# Nanobody mutations at a strand and helix surface of a tail assembly chaperone

Target, a tail assembly chaperone protein: MREAKTITLQDGERKFTFSIKPMSALKAERWLIRAAFALGGGLSSLTKDADATEIVKALSSVDYDKVAPLWDELLSCCEIVQGGATIPVDADTLDGKIDYPTTVFLLKAAAVQANFGFFGKGGFSHFLSTMRGVLTS

Starting binder, a 119-residue nanobody (VHH): QVQLVESGGGLVQAGGSLRLSCAASGSGFIPDNAGWYRQAPGKQRELVATISFSGITNYADSVKGRFTISRDNAKNTVYLQMNSLKPEDTAVYYCRHTGIFEDDGPSYWGQGTQVTVSS

The predicted pose of the binder on its target:
């Protein structure tokens, strides 16, 4: 099992600490397949060195309704760490606690990095392209 | 891998200013935390300033109010603005990049740039 990773993000004047537990292998594989199909032709615009922020930008550039479940699943990997307790991240906690949309973008990028950073440089975009090619042939 | 290129060092009179730059390049940008460290001859390398992935900054007490760390993610560059320089600030300055999570493996260091402050 992959261990949770911790990051502190700035939200205006406030700081929030998140614990991010990577998805299980099966959930991650399904997520990758669905992301490859959601990106479609847009996969060709990712560079071989694309990082987590570029991946979030690419997924944010497609039809929101197609990618909304993918974001929900990534964000469900996250909890806010507060005073020795944790608070699940979801739409209600984000709306109630986070003031700036850039914080949400950075959290999504951190969640992508936590789940798929093991691919290394450019491996994520290469894997998505390969899977899409296989699944559409 | 990430390659770090520092610039902006040199000789300056006490009370003067310098701006150091650290450009990160290589196998694409990986979001990370960055910082500046310095080492004077015969002393241990010490932390000067850090800036996190989300912009959280920290400073050593000896430089607070005089130095400012910043970053430009579009250029993959981290800056250290050094004002009101003192002879005690004379050192080799190194930039450092680490992963965004705690315990994210090894750090990357630049080659260093010399800052000399004359009295």
């Amino acid at each position: 099992m992959r261990e949770a990773k911790t990051i502190t993000l700035q939200d205006g004047e406030r700081k929030f600490t998140f614990s991010i537990k990577p998805m299980s292998a099966l959930k991650a594989e399904r997520w990758l397949i669905r992301a490859a199909f959601a990106l479609g032709g847009g996969l060709s615009s990712l560079t071989k060195d694309a990082d987590a922020t570029e991946i979030v930008k690419a997924l944010s550039s497609v039809d929101y309704d197609k990618v909304a479940p993918l974001w929900d699943e990534l964000l469900s990997c996250c909890e806010i760490v507060q005073g020795g307790a944790t608070i699940p991240v979801d739409a209600d906690t984000l709306d109630g606690k986070i003031d700036y949309p850039t914080t949400v973008f950075l959290l999504k990028a951190a969640a992508v990095q936590a789940n798929f950073g093991f691919f290394g440089k450019g491996g994520f975009s290469h894997f998505l392209s390969t899977m899409r090619g296989v699944l559409t042939s | 891998q990430v390659q770090l290129v520092e610039s902006g060092g040199g000789l300056v009179q006490a009370g003067g200013s310098l701006r150091l730059s650290c450009a990160a390049s290589g196998s694409g940008f990986i979001p990370d935390n960055a910082g500046w460290y310095r080492q004077a001859p015969g002393k241990q390398r010490e932390l000067v300033a850090t800036i996190s992935f989300s912009g959280i900054t920290n400073y050593a007490d000896s430089v607070k109010g005089r130095f400012t760390i910043s970053r430009d993610n579009a250029k993959n560059t981290v800056y250290l603005q050094m004002n009101s320089l003192k002879p005690e600030d004379t050192a080799v300055y190194y930039c450092r990049h680490t992963g965004i999570f705690e315990d994210d493996g090894p750090s990357y260091w630049g080659q260093g740039t010399q800052v000399t402050v004359s009295s």

The site combined a strand region of the target, including K5 to Q10 and K15, with a helical surface including L106, A110, Q113 and A114. In the starting model, binder F53, S54 and I56 of CDR2 lay along the strands, while I100 and F101 of CDR3 bridged strand and helix. Residues are numbered sequentially along each chain, without an antibody numbering scheme.

All structures and binding effects were computed, and experiments would be needed to confirm them. Each mutant was made from the running best, initially the starting binder, and compared with it.

## CDR3 between strand and helix

The first mutant combined S27->R and F101->H. Binder S27, in CDR1, had only grazed target D49 and K121, whereas F101 had packed against target K5, I7, A110, Q113 and A114. For this pair, predicted binding to the target was far lower, and both mutations were dropped. No reliable bound arrangement emerged. A smaller, more polar ring may have suited the largely nonpolar patch poorly, but its effect could not be separated from that of the arginine.

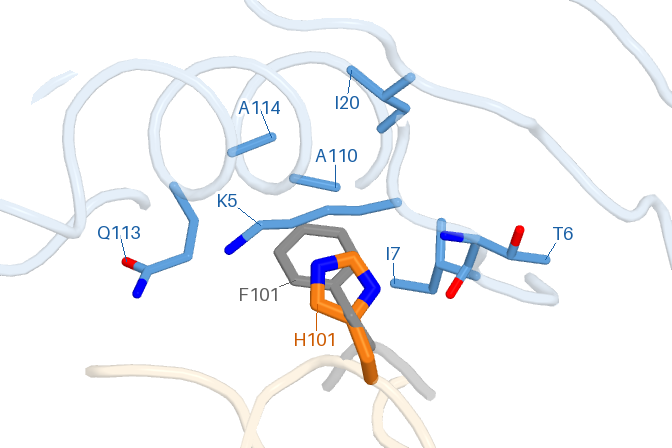
F101->H, laid onto the earlier design's pose, is shown near target K5, I7, A110, Q113 and A114, with the old side chain gray, the new one orange and target residues blue. The close-ups each come from a single predicted structure, whose polar contacts are dashed; the description keeps to bonds found in a majority of the models.

I100->T changed the neighboring binder residue, which had rested against target I7, A110 and Q113. Computationally, the binder carrying it bound unfavorably compared with the running best, which was retained. The model could not place this mutant with confidence. Threonine keeps the branch at the beta carbon but is shorter and carries a hydroxyl, so it probably matched this nonpolar surface less well.

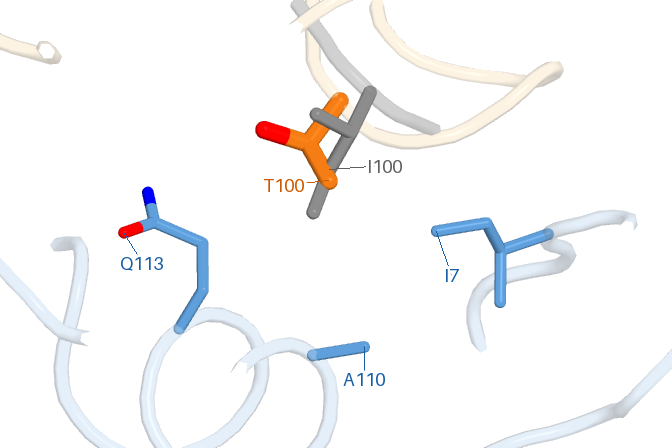
I100->T is shown with target I7, A110 and Q113.

I100->L replaced the same isoleucine, again at its contact with target I7, A110 and Q113. In terms of predicted binding, it made the binder far inferior to the running best and was discarded. The position of the binder was again uncertain. Leucine matches isoleucine in size and hydrophobicity but branches one carbon farther out, suggesting that shape mattered here as well as nonpolar character.

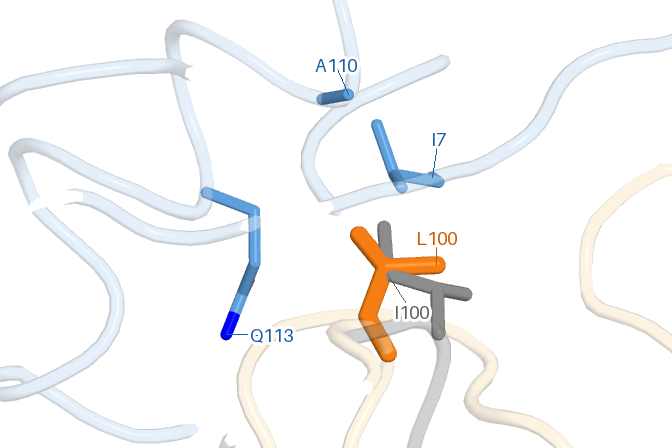
I100->L is shown with target I7, A110 and Q113.

## CDR1 and the target helices

P31->F altered a CDR1 residue that had made only marginal contact with target D51 and T53. For this mutation, modelled binding was higher, and the mutant became the running best. F31 packed against target T53, V56 and A109, and binder I30 settled against target T53. In CDR3, D103 gained a salt bridge to target K5 and D104 a hydrogen bond to target Q113, although E102 lost its backbone hydrogen bond to target T6. The larger side chain probably covered nonpolar helical surface that proline had left unused.

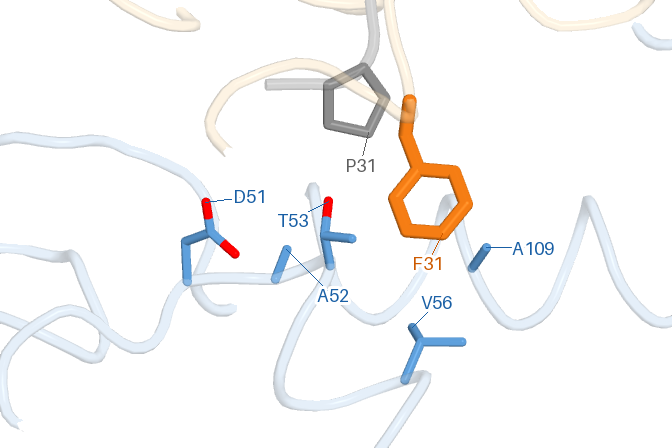
P31->F is shown with target D51, A52, T53, V56 and A109.

D32->T and A34->N were introduced together at CDR1 positions that had no consistent contact with the target. Computationally, the binder carrying them bound favorably compared with the running best, and both were carried forward. Neither new residue formed a stable contact. Elsewhere, binder S27 gained a hydrogen bond to target D51, F31 reached target Q113, and E102 regained its backbone bond to target T6, while the new D103 and D104 interactions disappeared. An indirect effect on loop shape was plausible, but the contacts did not establish the cause or which mutation was responsible.

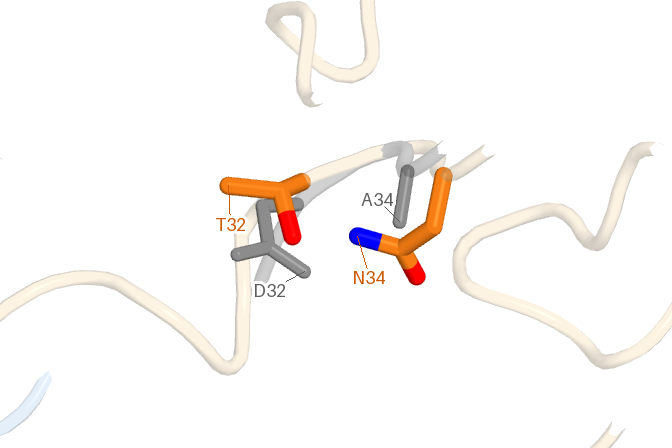
D32->T and A34->N are shown, with no target residue close enough to be drawn.

F31->Y added a hydroxyl to the binder ring that now lay against target A52, T53, A109 and Q113. In terms of expected binding, it made the binder inferior to the running best, so phenylalanine stayed. Y31 touched the same target residues, and binder E102 lost its packing against target T6. These contacts explained little, although partly burying a hydroxyl without a hydrogen-bond partner could have carried a cost.

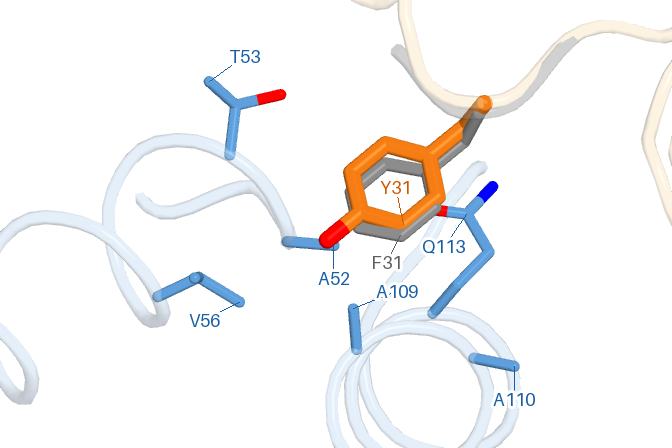
F31->Y is shown with target A52, T53, V56, A109, A110 and Q113.

## Side-chain packing across the three loops

F101->G removed the CDR3 side chain that had spanned target K5, I7, A110, Q113 and A114. For this mutation, computed binding was far lower, and the running best was unchanged. No dependable model of the complex was obtained. As a single mutation, it pointed directly to the importance of F101, presumably because the ring filled the space between strand and helix. Glycine may also have loosened the loop.

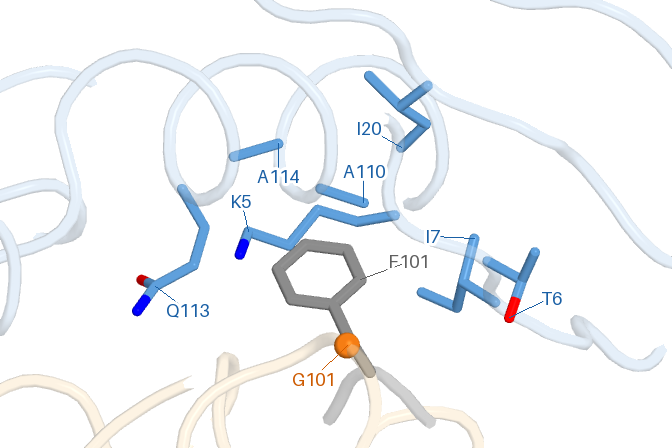
F101->G is shown with target K5, T6, I7, I20, A110, Q113 and A114.

The next mutant combined S27->H, F53->L and I56->Y. Binder S27 had hydrogen-bonded to target D51, F53 had packed against target I7, L9 and L106, and I56 against target T8, Q10 and K15. Computationally, this binder bound unfavorably compared with the running best and was set aside. H27 only brushed target D49 and D51, L53 kept just L106, and Y56 just Q10. Binder S54 also lost contact with target L9. CDR1 made new contacts, through the F29 backbone to target D51 and T53 and through F31 to target V56. These apparently did not offset the thinner CDR2 packing along the strands, though no mutation could be blamed individually.

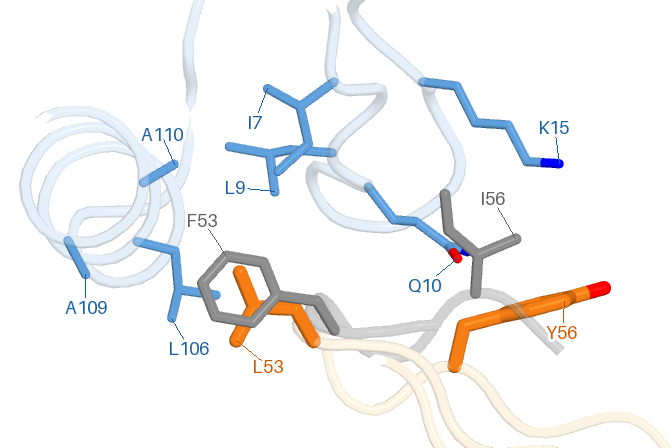
F53->L and I56->Y are shown with target I7, L9, Q10, K15 and L106.

I30->L, F31->L and S52->T were then made together. Binder I30 had lightly touched target T53, F31 had packed against target A52, T53, A109 and Q113, and S52, in CDR2, had no lasting contact. In terms of predicted binding, the combination made the binder superior to the running best, which it replaced. L30 made light contact with target T53, V56, F105 and L106, L31 packed against target A52 and A109, and binder T52 still had no steady partner. Binder D104 recovered its hydrogen bond to target Q113, while E102 lost its contacts with target T6. The leucines may have fitted the helical surface better as a pair, but the contribution of each mutation was unresolved.

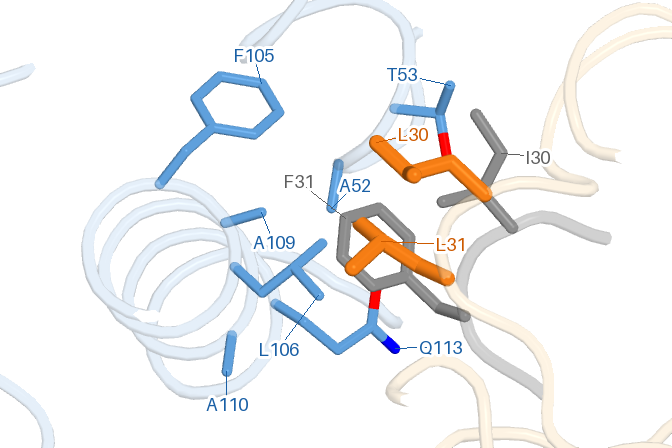
F31->L and I30->L are shown with target A52, T53, F105, L106 and A109.

Another mutant carried L30->I, L31->P and D103->N. Binder L30 had skimmed target T53, V56, F105 and L106, L31 had rested on target A52 and A109, and D103 had again formed a salt bridge with target K5. For this combination, predicted binding was far lower, and none of it was kept. The binder shifted on the target, leaving I30 and P31 with only glancing contacts around target D51 and Q113, while N103 hydrogen-bonded to the backbone of target A4 and T6. Binder F53 reached target T53 and E102 returned to target T6, but I56 lost target T8 and L9, and D104 lost target Q113. Poorer CDR1 packing was a plausible cause, consistent with the earlier gain on replacing P31, although the mutations were not separated here.

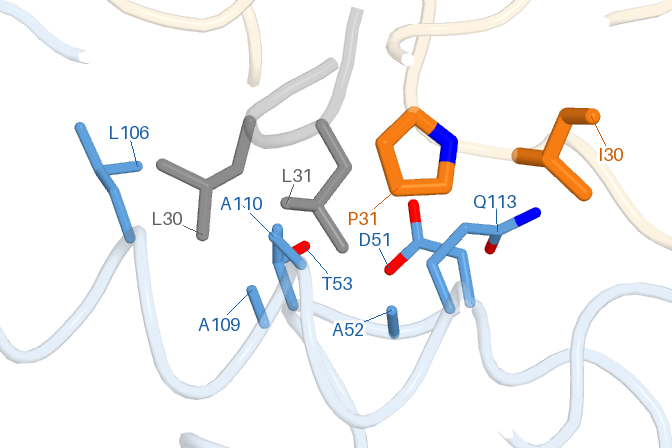
L31->P and L30->I are shown with target D51, A52, T53, L106, A109 and Q113.

## CDR3, CDR2 and the target strands

F101->L was paired with G105->A in CDR3. Binder F101 now packed against target K5, I7, I20, A110, Q113 and A114, whereas G105 had no persistent contact. Computationally, the binder carrying both bound unfavorably compared with the running best and was not retained. L101 no longer reached target I20 or A110, and A105 gained contact with target F119. Leucine probably filled the space less completely than the ring, although an effect of alanine on the loop could not be excluded.

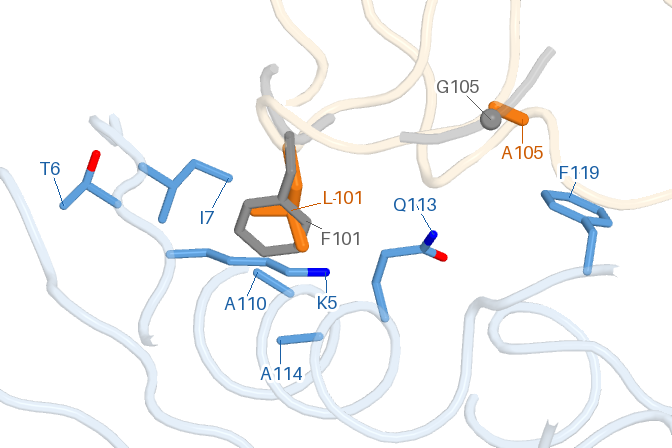
F101->L and G105->A are shown with target K5, I7, A110, Q113, A114 and F119.

D103->N, now made alone, removed the charge from the binder residue paired with target K5. In terms of modelled binding, it left the binder on par with the running best, and aspartate was kept. N103 had no stable target contact. The salt bridge therefore seemed to contribute little, as is common for charge pairs exposed to water. This also suggested that the large predicted loss with L30->I, L31->P and D103->N arose mainly from the CDR1 mutations.

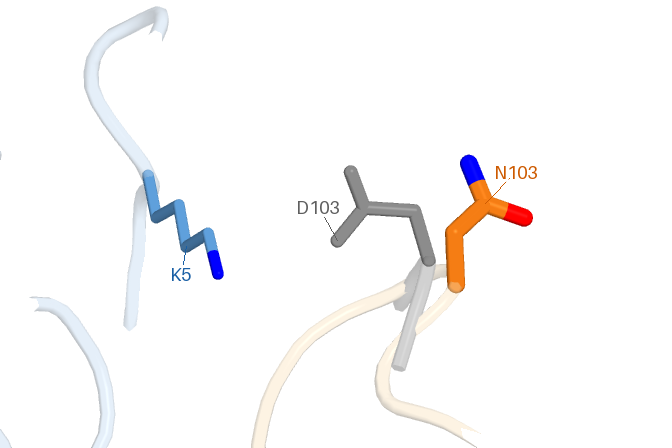
D103->N is shown with target K5.

S54->Y and F101->Q were introduced together. Binder S54 had packed against target L9 and hydrogen-bonded to the backbone of target Q10, while F101 had contacted target K5, I7, I20, A110, Q113 and A114. For this pair, expected binding was far lower, and the running best stood. The mutant had no well-defined placement on the target. A flexible, polar glutamine was probably a poor substitute for the ring, and tyrosine may have been too bulky beside the strand, so either or both could have been responsible.

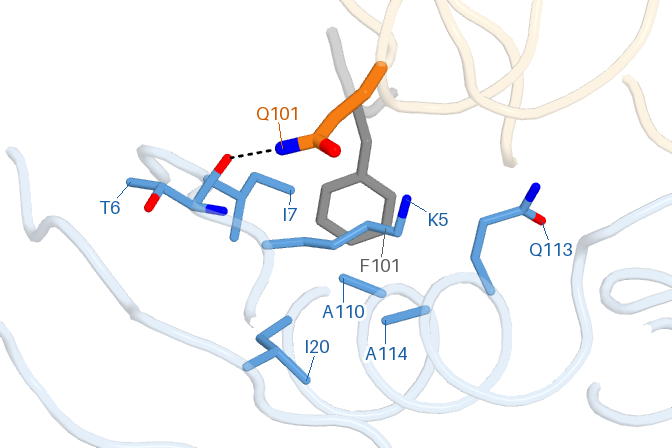
F101->Q is shown with target K5, I7, I20, A110, Q113 and A114.

G55->Y placed a large side chain at a CDR2 position that had only just reached target Q10. Computationally, the binder carrying it bound comparably to the running best, and glycine was retained. Y55 made no consistent contact with the target. The ring probably pointed toward solvent, where it neither added packing nor obstructed it.

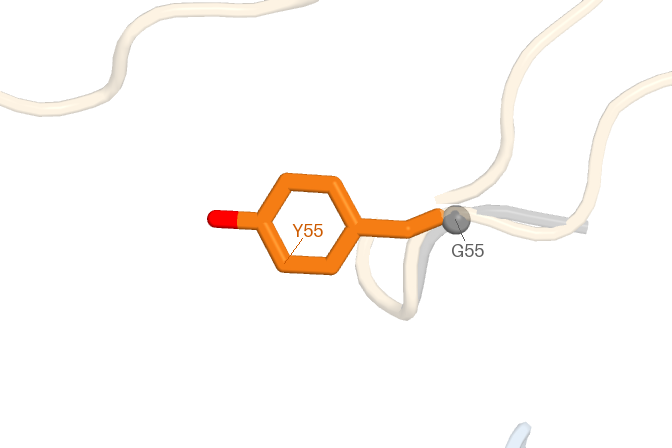
G55->Y is shown, with no target residue close enough to be drawn.

I100->A shortened the CDR3 residue that still lay against target I7, A110 and Q113. In terms of predicted binding, it made the binder far inferior to the running best and was rejected. A100 kept only faint contact with target I7, although binder L31 gained contact with target Q113. A methyl group probably left the space underfilled. Together with the threonine and leucine mutants, this suggested a need for the size, shape and hydrophobicity of isoleucine.

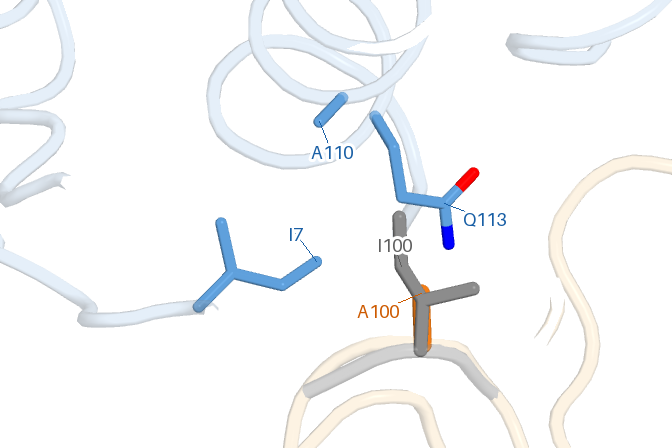
I100->A is shown with target I7, A110 and Q113.

## The resulting complex

The best design overall was the mutant that introduced I30->L, F31->L and S52->T. Relative to the start, it carried I30->L, P31->L, D32->T, A34->N and S52->T. It was predicted to bind far better than the starting nanobody, and its interface was modelled with confidence.

Final binder: QVQLVESGGGLVQAGGSLRLSCAASGSGFLLTNNGWYRQAPGKQRELVATITFSGITNYADSVKGRFTISRDNAKNTVYLQMNSLKPEDTAVYYCRHTGIFEDDGPSYWGQGTQVTVSS

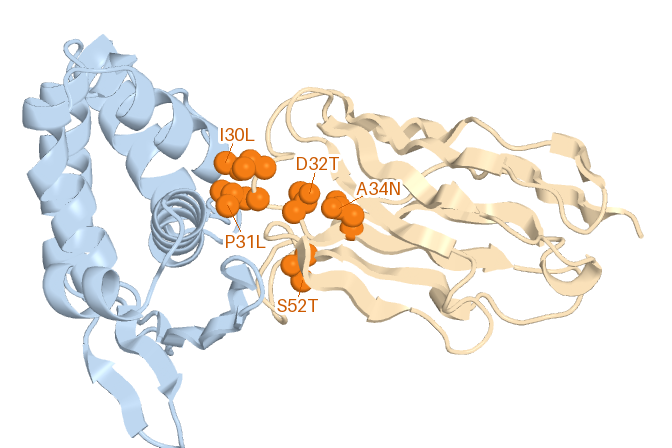
The whole final complex is shown with the target pale blue, the binder pale orange and the side chains that differ from the start as orange spheres.

## What the target wants from a binder

The predictions favored close nonpolar packing between the strand around target I7 and the helix bearing A110, Q113 and A114. Binder I100 and F101 carried this contact, with isoleucine preferred at 100 and a large nonpolar ring at 101. Along the strands, the favored designs kept binder F53 against target I7, L9 and L106, a small S54 bonded to the backbone of target Q10, and I56 against target T8 to Q10 and K15. These CDR2 residues were changed only in combinations, so their individual importance was less certain.

In CDR1, the predictions favored a sizeable nonpolar residue at 31 facing target A52 and A109: phenylalanine, or leucine when accompanied by L30 and T52. The binder pair T32 and N34 was also favored, without direct contact. Polar contacts ringed this core, from binder S27 to target D51 and E54, and from binder D103 and D104 to target K5, with D104 also bonding to target Q113. The charge at binder position 103 appeared dispensable, and bulk at 55 offered no predicted gain. The predictions argued against proline or tyrosine at 31, against shortening or reshaping I100, and against small or polar replacements for F101.